# Side-chain changes in a minibinder against inosine-5-monophosphate dehydrogenase

The target sequence, from the inosine-5-monophosphate dehydrogenase of Rhodocyclales, was: MPKRTLRQVVTGQTLVSALPDTTVRAAAVAMANQSVGAILVVNESGRLIGLFTERDALNRVVARGLDPNQTQLATVMTDKLQTAPPDKTLGYALHLMFEGGFRHVPVVEDGRPVGMVSARNALGLEILQFEKELKERDHIAEIL

The 94-residue minibinder began as: DNKDDYIEIFYDKKTKTFTLKLKVKGKEYTLETKDFAFAYSLENLLKKKEYLRALNYILMKLGKPPLSKDFDYSGMEEILEKVKDFLEKVLDSQ

Co-folded model of the target and the binder:
């Protein structure tokens, strides 16, 4: 699992992104509809400029008493991002999340997001690999 | 000239997929996306009457170069308002 490249992990993902003048409310609805804990903020050239997470919504919007219908992502997003290129491994991204205390790593190529990995997403991949290994062992035992 | 410019939008509720068909400067484009954040952002630009930005946002999602700042979108304003109204209807039903 940790040896897979980030490109392999994010291939086929629907990229969930927004412009910086998108409201927090619209971003939160999009996040909920797509079942993601974070949304990528891109400029009009498609380059990654920020990240807005469920944690940001709690800490920077709800806790501050800001109106999500009037608050733009640009004012509450994280704009100093830890990202990873697609040729790095899933293990590299997990290390960044552990050391930095964050749960999401955008996968970025030439300034453009090609995907995102989350701690939840990474755990799900580990569980699926474990289940495959158990089934492989059970299948072999049945044959023998 | 700009008589042939158009935009159409469809939404398939079963697949939750938007299809935008755009013709500008004689070139035709089709965007299919399930990205509701894109739809909300596009609606927001159209509500602000930022029509050139809206067209360029569609082109950016397609990986295409933007239209020049002097592009004449005046022939598209009415249909872009209809796209805004359609997006509001679809997004409000979610």
């Amino acid at each position: 699992m940790p040896k897979r490249t980030l490109r392999q992990v994010v291939t086929g993902q629907t990229l969930v992104s927004a412009l910086p003048d998108t409201t927090v409310r619209a971003a939160a609805v999009a996040m909920a509809n797509q079942s993601v804990g974070a949304i990528l903020v891109v400029n009009e050239s498609g380059r990654l400029i920020g990240l807005f997470t469920e944690r940001d919504a709690l800490n920077r919007v709800v806790a501050r008493g800001l109106d999500p219908n009037q608050t733009q992502l640009a004012t509450v997003m994280t704009d100093k991002l830890q990202t990873a290129p697609p040729d790095k491994t899933l293990g590299y991204a997990l290390h960044l999340m552990f050391e930095g205390g964050f749960r999401h790593v955008p996968v970025v190529e030439d300034g453009r997001p090609v995907g995102m990995v989350s701690a939840r997403n990474a755990l799900g991949l580990e569980i699926l690999q474990f289940e495959k290994e158990l089934k492989e062992r059970d299948h072999i035992a049945e044959i023998l | 000239d700009n008589k042939d410019d158009y935009i159409e939008i469809f939404y398939d509720k079963k697949t939750k997929t938007f299809t935008l068909k755009l013709k500008v400067k004689g070139k035709e484009y089709t965007l299919e996306t399930k990205d509701f954040a894109f739809a909300y952002s596009l609606e927001n630009l159209l509500k602000k009457k930022e029509y050139l930005r809206a067209l360029n946002y569609i082109l950016m999602k397609l990986g295409k170069p933007p239209l020049s700042k002097d592009f004449d979108y005046s022939g598209m304003e009415e249909i872009l308002e209809k796209v805004k109204d359609f997006l509001e209807k679809v997004l409000d039903s979610q």

The site on the target comprised a loop running from Thr14 to Thr22, a helical face spanning Ala26 to Gln34, the strand residue Ile39, a second loop from Asn43 to Gly46, and Gln72. The starting design had no reliably modelled position on the target. Each step made one change to the baseline, the best design up to that point. All structures and binding outcomes were computed, and none was checked by experiment.

## Step 1: S41W

Replacing Ser41 in the binder's first helix with tryptophan was predicted to weaken binding. Neither version could be placed on the target with confidence, so no contact explained the loss. Serine was retained.

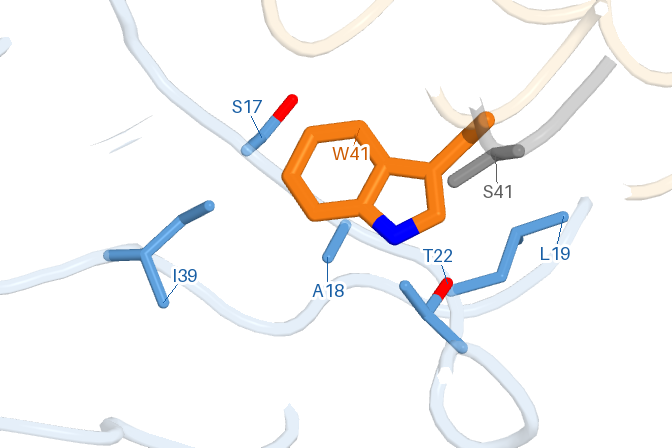
The S41W change with target Ser17, Ala18, Leu19, Thr22 and Ile39, showing the old side chain in gray, the new in orange and the target's residues in blue. Dashes in these pictures mark polar contacts in a single prediction; some don't hold up in repeat predictions, and the text doesn't count them.

## Step 2: Y40F

Y40F, in the same helix, left predicted binding about unchanged. It removed only the tyrosine hydroxyl, and the binder's position remained uncertain. The baseline kept Tyr40.

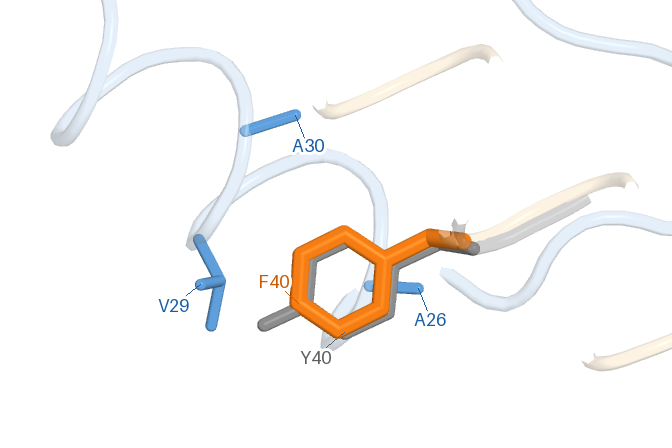
Y40F shown with target Ala26, Val29 and Ala30.

## Step 3: F36Y

Tyrosine in place of Phe36, also in the first helix, made little difference to predicted binding. Adding a hydroxyl to the ring did not settle the binder on the target, and the change was dropped.

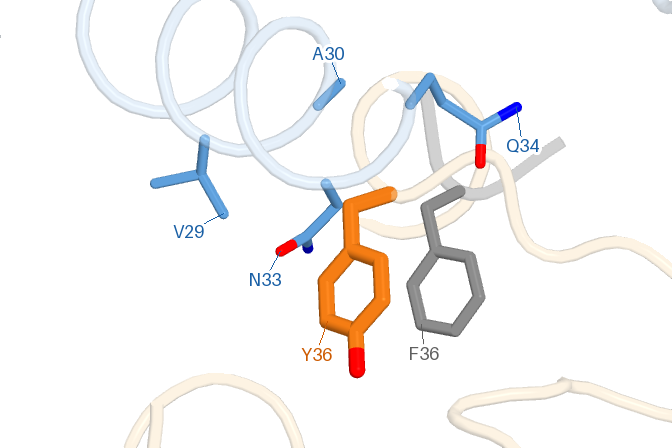
F36Y beside target Val29, Ala30, Asn33 and Gln34.

## Step 4: F36Q

Glutamine at the same position was predicted to strengthen binding, and a well-defined complex emerged. Gln36 hydrogen-bonded to the target's Asn33, lay against its Gln34 and made a backbone hydrogen bond to that residue. A flexible amide, able to donate and accept hydrogen bonds, probably suited these polar neighbours better than either ring had. F36Q entered the baseline.

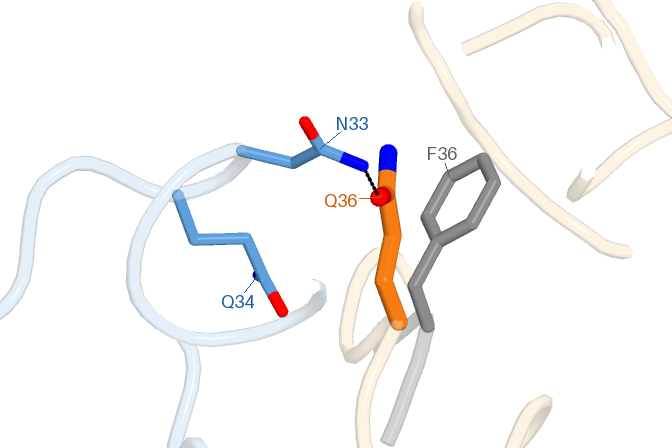
F36Q with the target's Asn33 and Gln34.

## Step 5: Y40F

Repeated with Gln36 present, Y40F was predicted to strengthen binding and was carried forward. Tyr40 had rested on the target's Ala26 and Val29, and phenylalanine extended that contact to Ala30. These side chains offer a hydroxyl no partner, so the plain ring plausibly fitted them better. The benefit may have been hidden in step 2 because the binder then lacked a settled position.

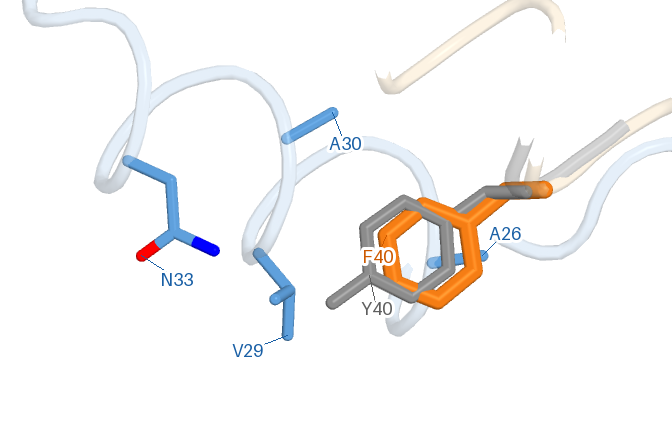
Y40F alongside target Ala26, Val29, Ala30 and Asn33.

## Step 6: A37F

A37F, in the first helix, was predicted to weaken binding greatly and was discarded. Ala37 had nestled against the target's Ser17 and Ile39, whereas the phenylalanine variant could not be placed reliably. A space that held a methyl group was probably too tight for a ring.

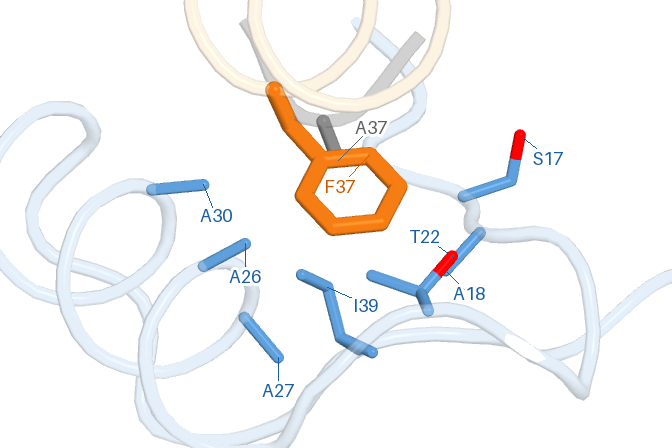
A37F among target Ser17, Ala18, Thr22, Ala26, Ala27, Ala30 and Ile39.

## Step 7: D35M

A large loss of predicted binding followed D35M, in the loop before the first helix. Asp35 had touched the target's Val16 and hydrogen-bonded to both the backbone and side chain of Ser17. Methionine cannot reproduce a carboxylate's hydrogen bonding, which may explain why the complex became uncertain. Aspartate stayed.

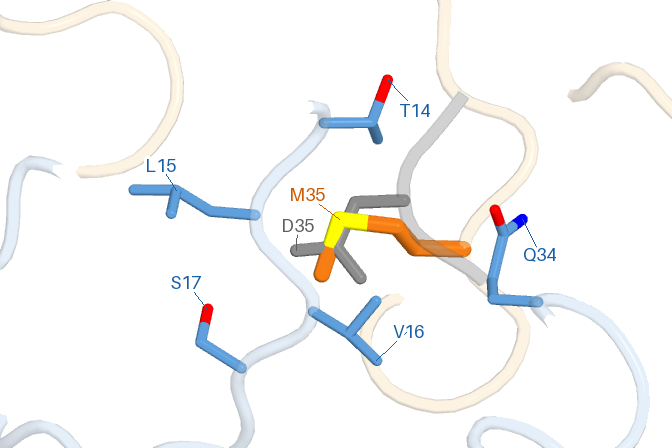
D35M with target Thr14, Leu15, Val16, Ser17 and Gln34.

## Step 8: Q36Y

Exchanging Gln36 for tyrosine was predicted to weaken binding sharply. Glutamine had lain along the target's Ala30, Asn33 and Gln34, hydrogen-bonding to the latter pair. With tyrosine the model again lacked a dependable binding position, suggesting that Phe40 could not compensate for the missing amide. The baseline kept Gln36.

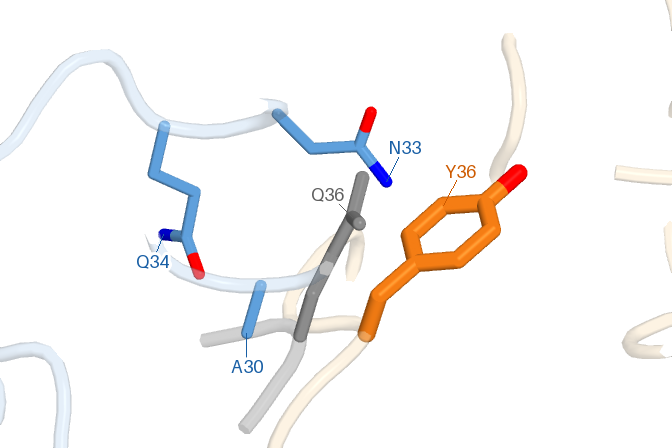
Q36Y next to target Ala30, Asn33 and Gln34.

## Step 9: A37G

A37G was predicted to strengthen binding greatly and joined the baseline. Where alanine had pressed against the target's Ser17 and Ile39, glycine only grazed Val16, Ser17, Ala18, Ala30, Gln34 and Ile39. These faint contacts did not themselves explain the gain. Removing the methyl group may have let the helix seat more comfortably, outweighing glycine's usual cost to helix stability.

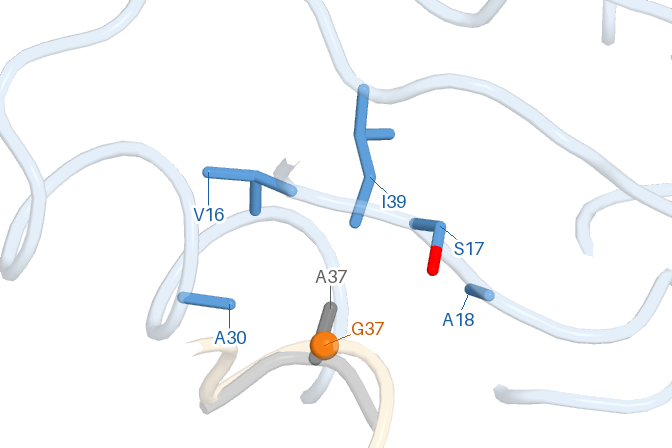
A37G amid target Val16, Ser17, Ala18, Ala30 and Ile39.

## Step 10: R53Y

In the binder's second helix, R53Y was predicted to weaken binding substantially. Arg53 had formed salt bridges with the target's Asp21 and Glu44, while tyrosine merely leaned on Glu44. Losing the positive charge between these acidic residues was the likely cause, and arginine was retained.

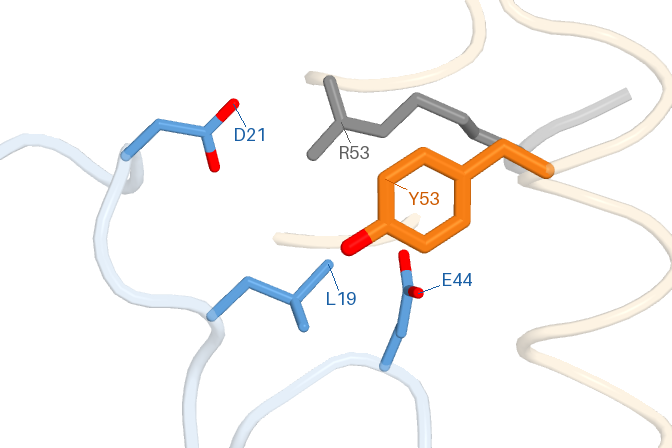
R53Y with target Leu19, Asp21 and Glu44.

## Step 11: M60R

Predicted binding fell steeply with M60R, further along the second helix. Met60 had lain over the target's Ser45 and Gly46. Arginine touched Glu44 and Ser45 instead, losing Gly46 without gaining a salt bridge. Its charged tip may have suited this loop less well than methionine's pliable, nonpolar chain, which remained in the baseline.

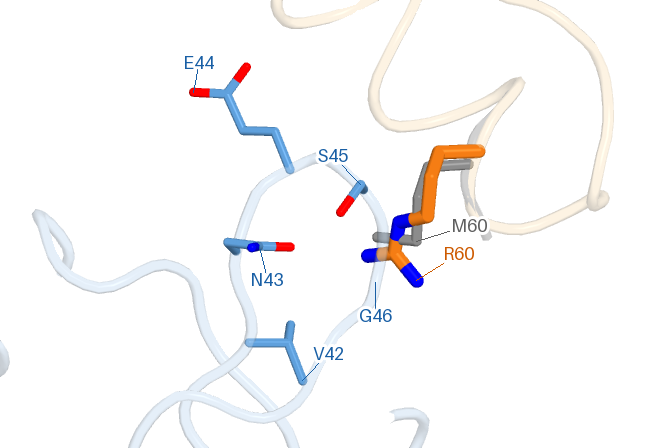
M60R beside target Val42, Asn43, Glu44, Ser45 and Gly46.

## Step 12: D35S

Serine in place of Asp35 was predicted to weaken binding severely and was not kept. Aspartate had contacted the target's Leu15 and Val16 and hydrogen-bonded to Ser17. Serine only brushed Thr14 through Ser17 and Gln34, without those hydrogen bonds. Polarity alone seemed insufficient, perhaps because serine lacks the carboxylate's reach and charge.

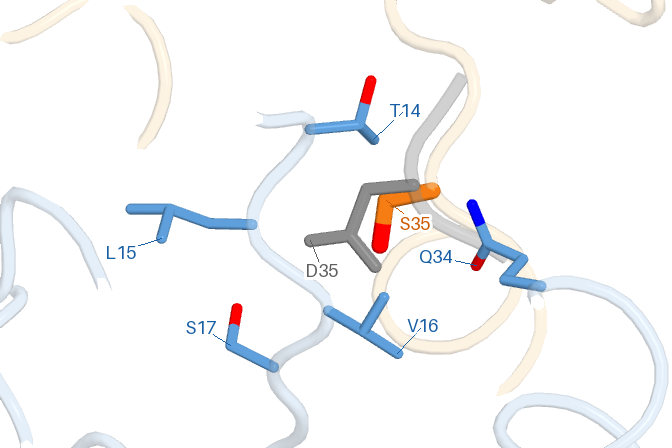
D35S near target Thr14, Leu15, Val16, Ser17 and Gln34.

## Step 13: Q36Y

Retested with Gly37 present, Q36Y was predicted to weaken binding, though less than in step 8. Tyrosine preserved the packing against the target's Ala30, Asn33 and Gln34 and the backbone hydrogen bond to Gln34, but lost the hydrogen bond to Asn33. That bond therefore seemed a likely part of glutamine's advantage. Gln36 was kept.

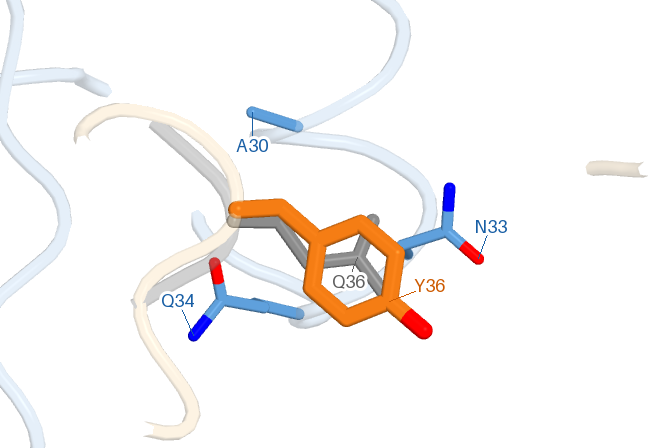
Q36Y with the target's Ala30, Asn33 and Gln34.

## Step 14: F40V

F40V had no appreciable effect on predicted binding, so the baseline stood. Valine still met the target's Ala26 and Ala30 but no longer reached Val29. Elsewhere, the binder's Gln94 gained contact with target Asn33, while the binder's Glu50 came near the like-charged target Asp21. These shifts may have offset one another, but an aromatic ring appeared dispensable here.

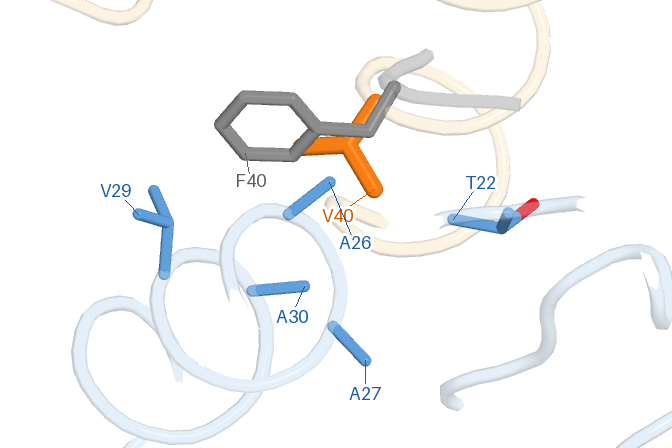
F40V with target Thr22, Ala26, Ala27, Val29 and Ala30.

## Step 15: M60F

M60F was predicted to weaken binding considerably and was set aside. Phenylalanine kept methionine's contacts with the target's Ser45 and Gly46 and added Glu44. The binder's Lys34 also met target Thr14, and its Glu50 approached target Asp21. The extra packing did not explain the loss, although a rigid ring may have shifted the binder and brought those negative charges together.

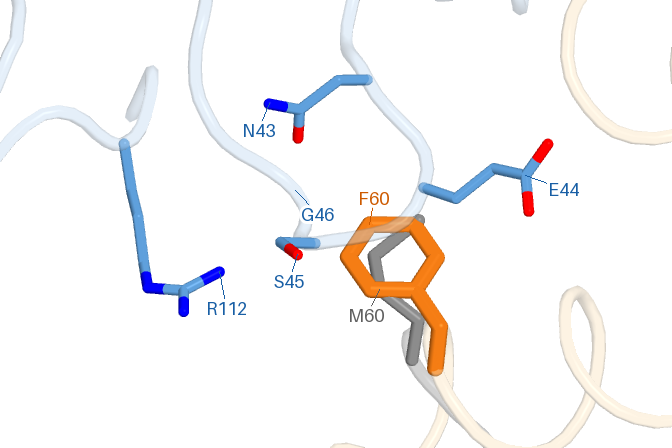
M60F alongside target Asn43, Glu44, Ser45, Gly46 and Arg112.

## Step 16: D35A

Trimming Asp35 to alanine was predicted to weaken binding greatly, and the change was rejected. The variant had no trustworthy placement, and a methyl group could not supply aspartate's hydrogen bonds to target Ser17. Long, short and polar replacements had now all fared poorly, pointing to the carboxylate as the important feature.

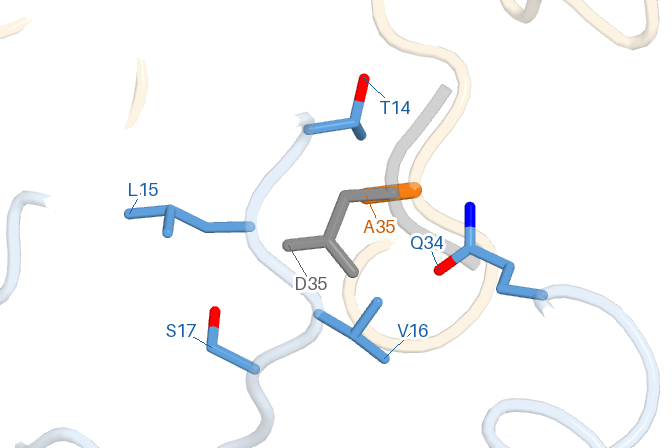
D35A with target Thr14, Leu15, Val16, Ser17 and Gln34.

## Step 17: R53L

With R53L, binding was predicted to weaken sharply. Leucine could not replace the salt bridges to the target's Asp21 and Glu44, and the binder's position became uncertain. As with tyrosine, the missing charge was the simplest explanation. Arg53 stayed.

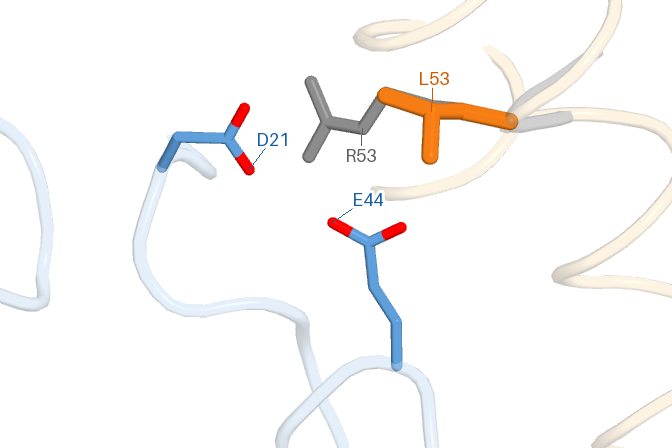
The R53L variant overlaid on the earlier design's pose, with target Asp21 and Glu44.

## Step 18: F40L

Leucine at binder position 40 was predicted to weaken binding and was not adopted. Like phenylalanine, it touched the target's Ala26, Val29 and Ala30. The binder's Glu50 drew close to target Asp21, but this had also happened with valine, without a net penalty. The contacts thus left the difference unexplained.

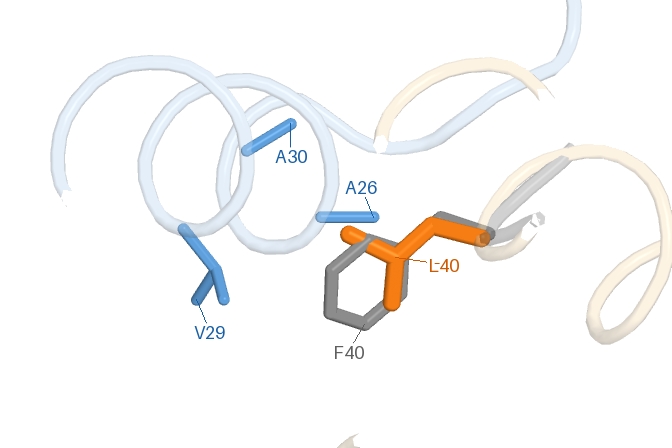
F40L beside target Ala26, Val29 and Ala30.

## Step 19: G37K

G37K was predicted to weaken binding drastically, so glycine remained. Gly37 had skimmed the target surface around Ser17, Ala30 and Ile39, whereas the lysine variant gave no credible complex. Together with the alanine and phenylalanine results, this suggested there was scarcely room for any side chain.

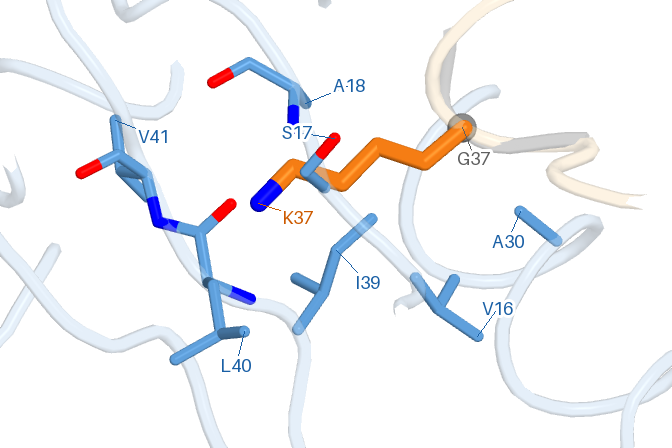
The G37K variant overlaid on the earlier design's pose, with target Val16, Ser17, Ala18, Ala30, Ile39, Leu40 and Val41.

## The final design and the target's preferences

The best design combined F36Q, Y40F and A37G: DNKDDYIEIFYDKKTKTFTLKLKVKGKEYTLETKDQGFAFSLENLLKKKEYLRALNYILMKLGKPPLSKDFDYSGMEEILEKVKDFLEKVLDSQ

It was predicted to bind far more strongly than the starting design, through a confidently modelled interface.

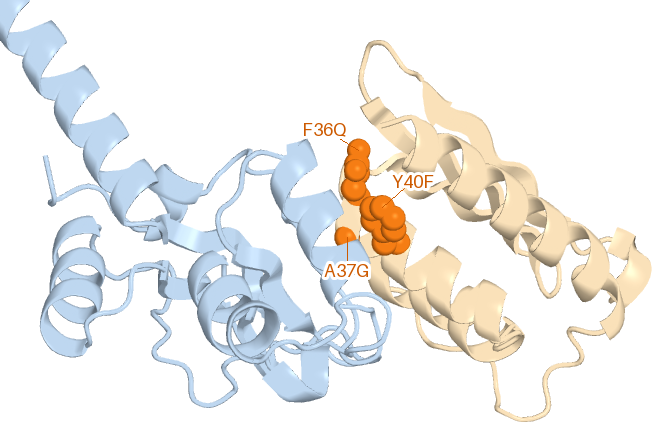
The final complex, with the target in pale blue, the binder in pale orange and the side chains that differ from the start as orange spheres.

Other binder residues completed that interface. Lys34 made a backbone hydrogen bond to target Gln34, and Phe38 paired backbone to backbone with target Ser17. Ser41 hydrogen-bonded to the target's Thr22 and the backbone of Leu19, and joined the binder's Leu45 and Tyr57 in packing around Leu19. Target Asp21 took a backbone hydrogen bond from the binder's Asn44 and a salt bridge from its Lys48. Of these binder positions, only 41 was varied, before a reliable complex existed.

The predictions favored a binder with aspartate at 35 to hydrogen-bond to target Ser17, glutamine at 36 to engage target Asn33 and Gln34, and glycine at 37, where the surfaces came closest. At 40 they favored a nonpolar residue facing the target's Ala26, Val29 and Ala30, with phenylalanine and valine about equal and leucine and tyrosine poorer. In the second helix they favored arginine at 53 to bridge target Asp21 and Glu44, and flexible, uncharged methionine at 60 over target Ser45 and Gly46. They weighed against losing the charge at 35 or 53, aromatic rings at 36, side-chain bulk at 37, tryptophan at 41, and arginine or phenylalanine at 60.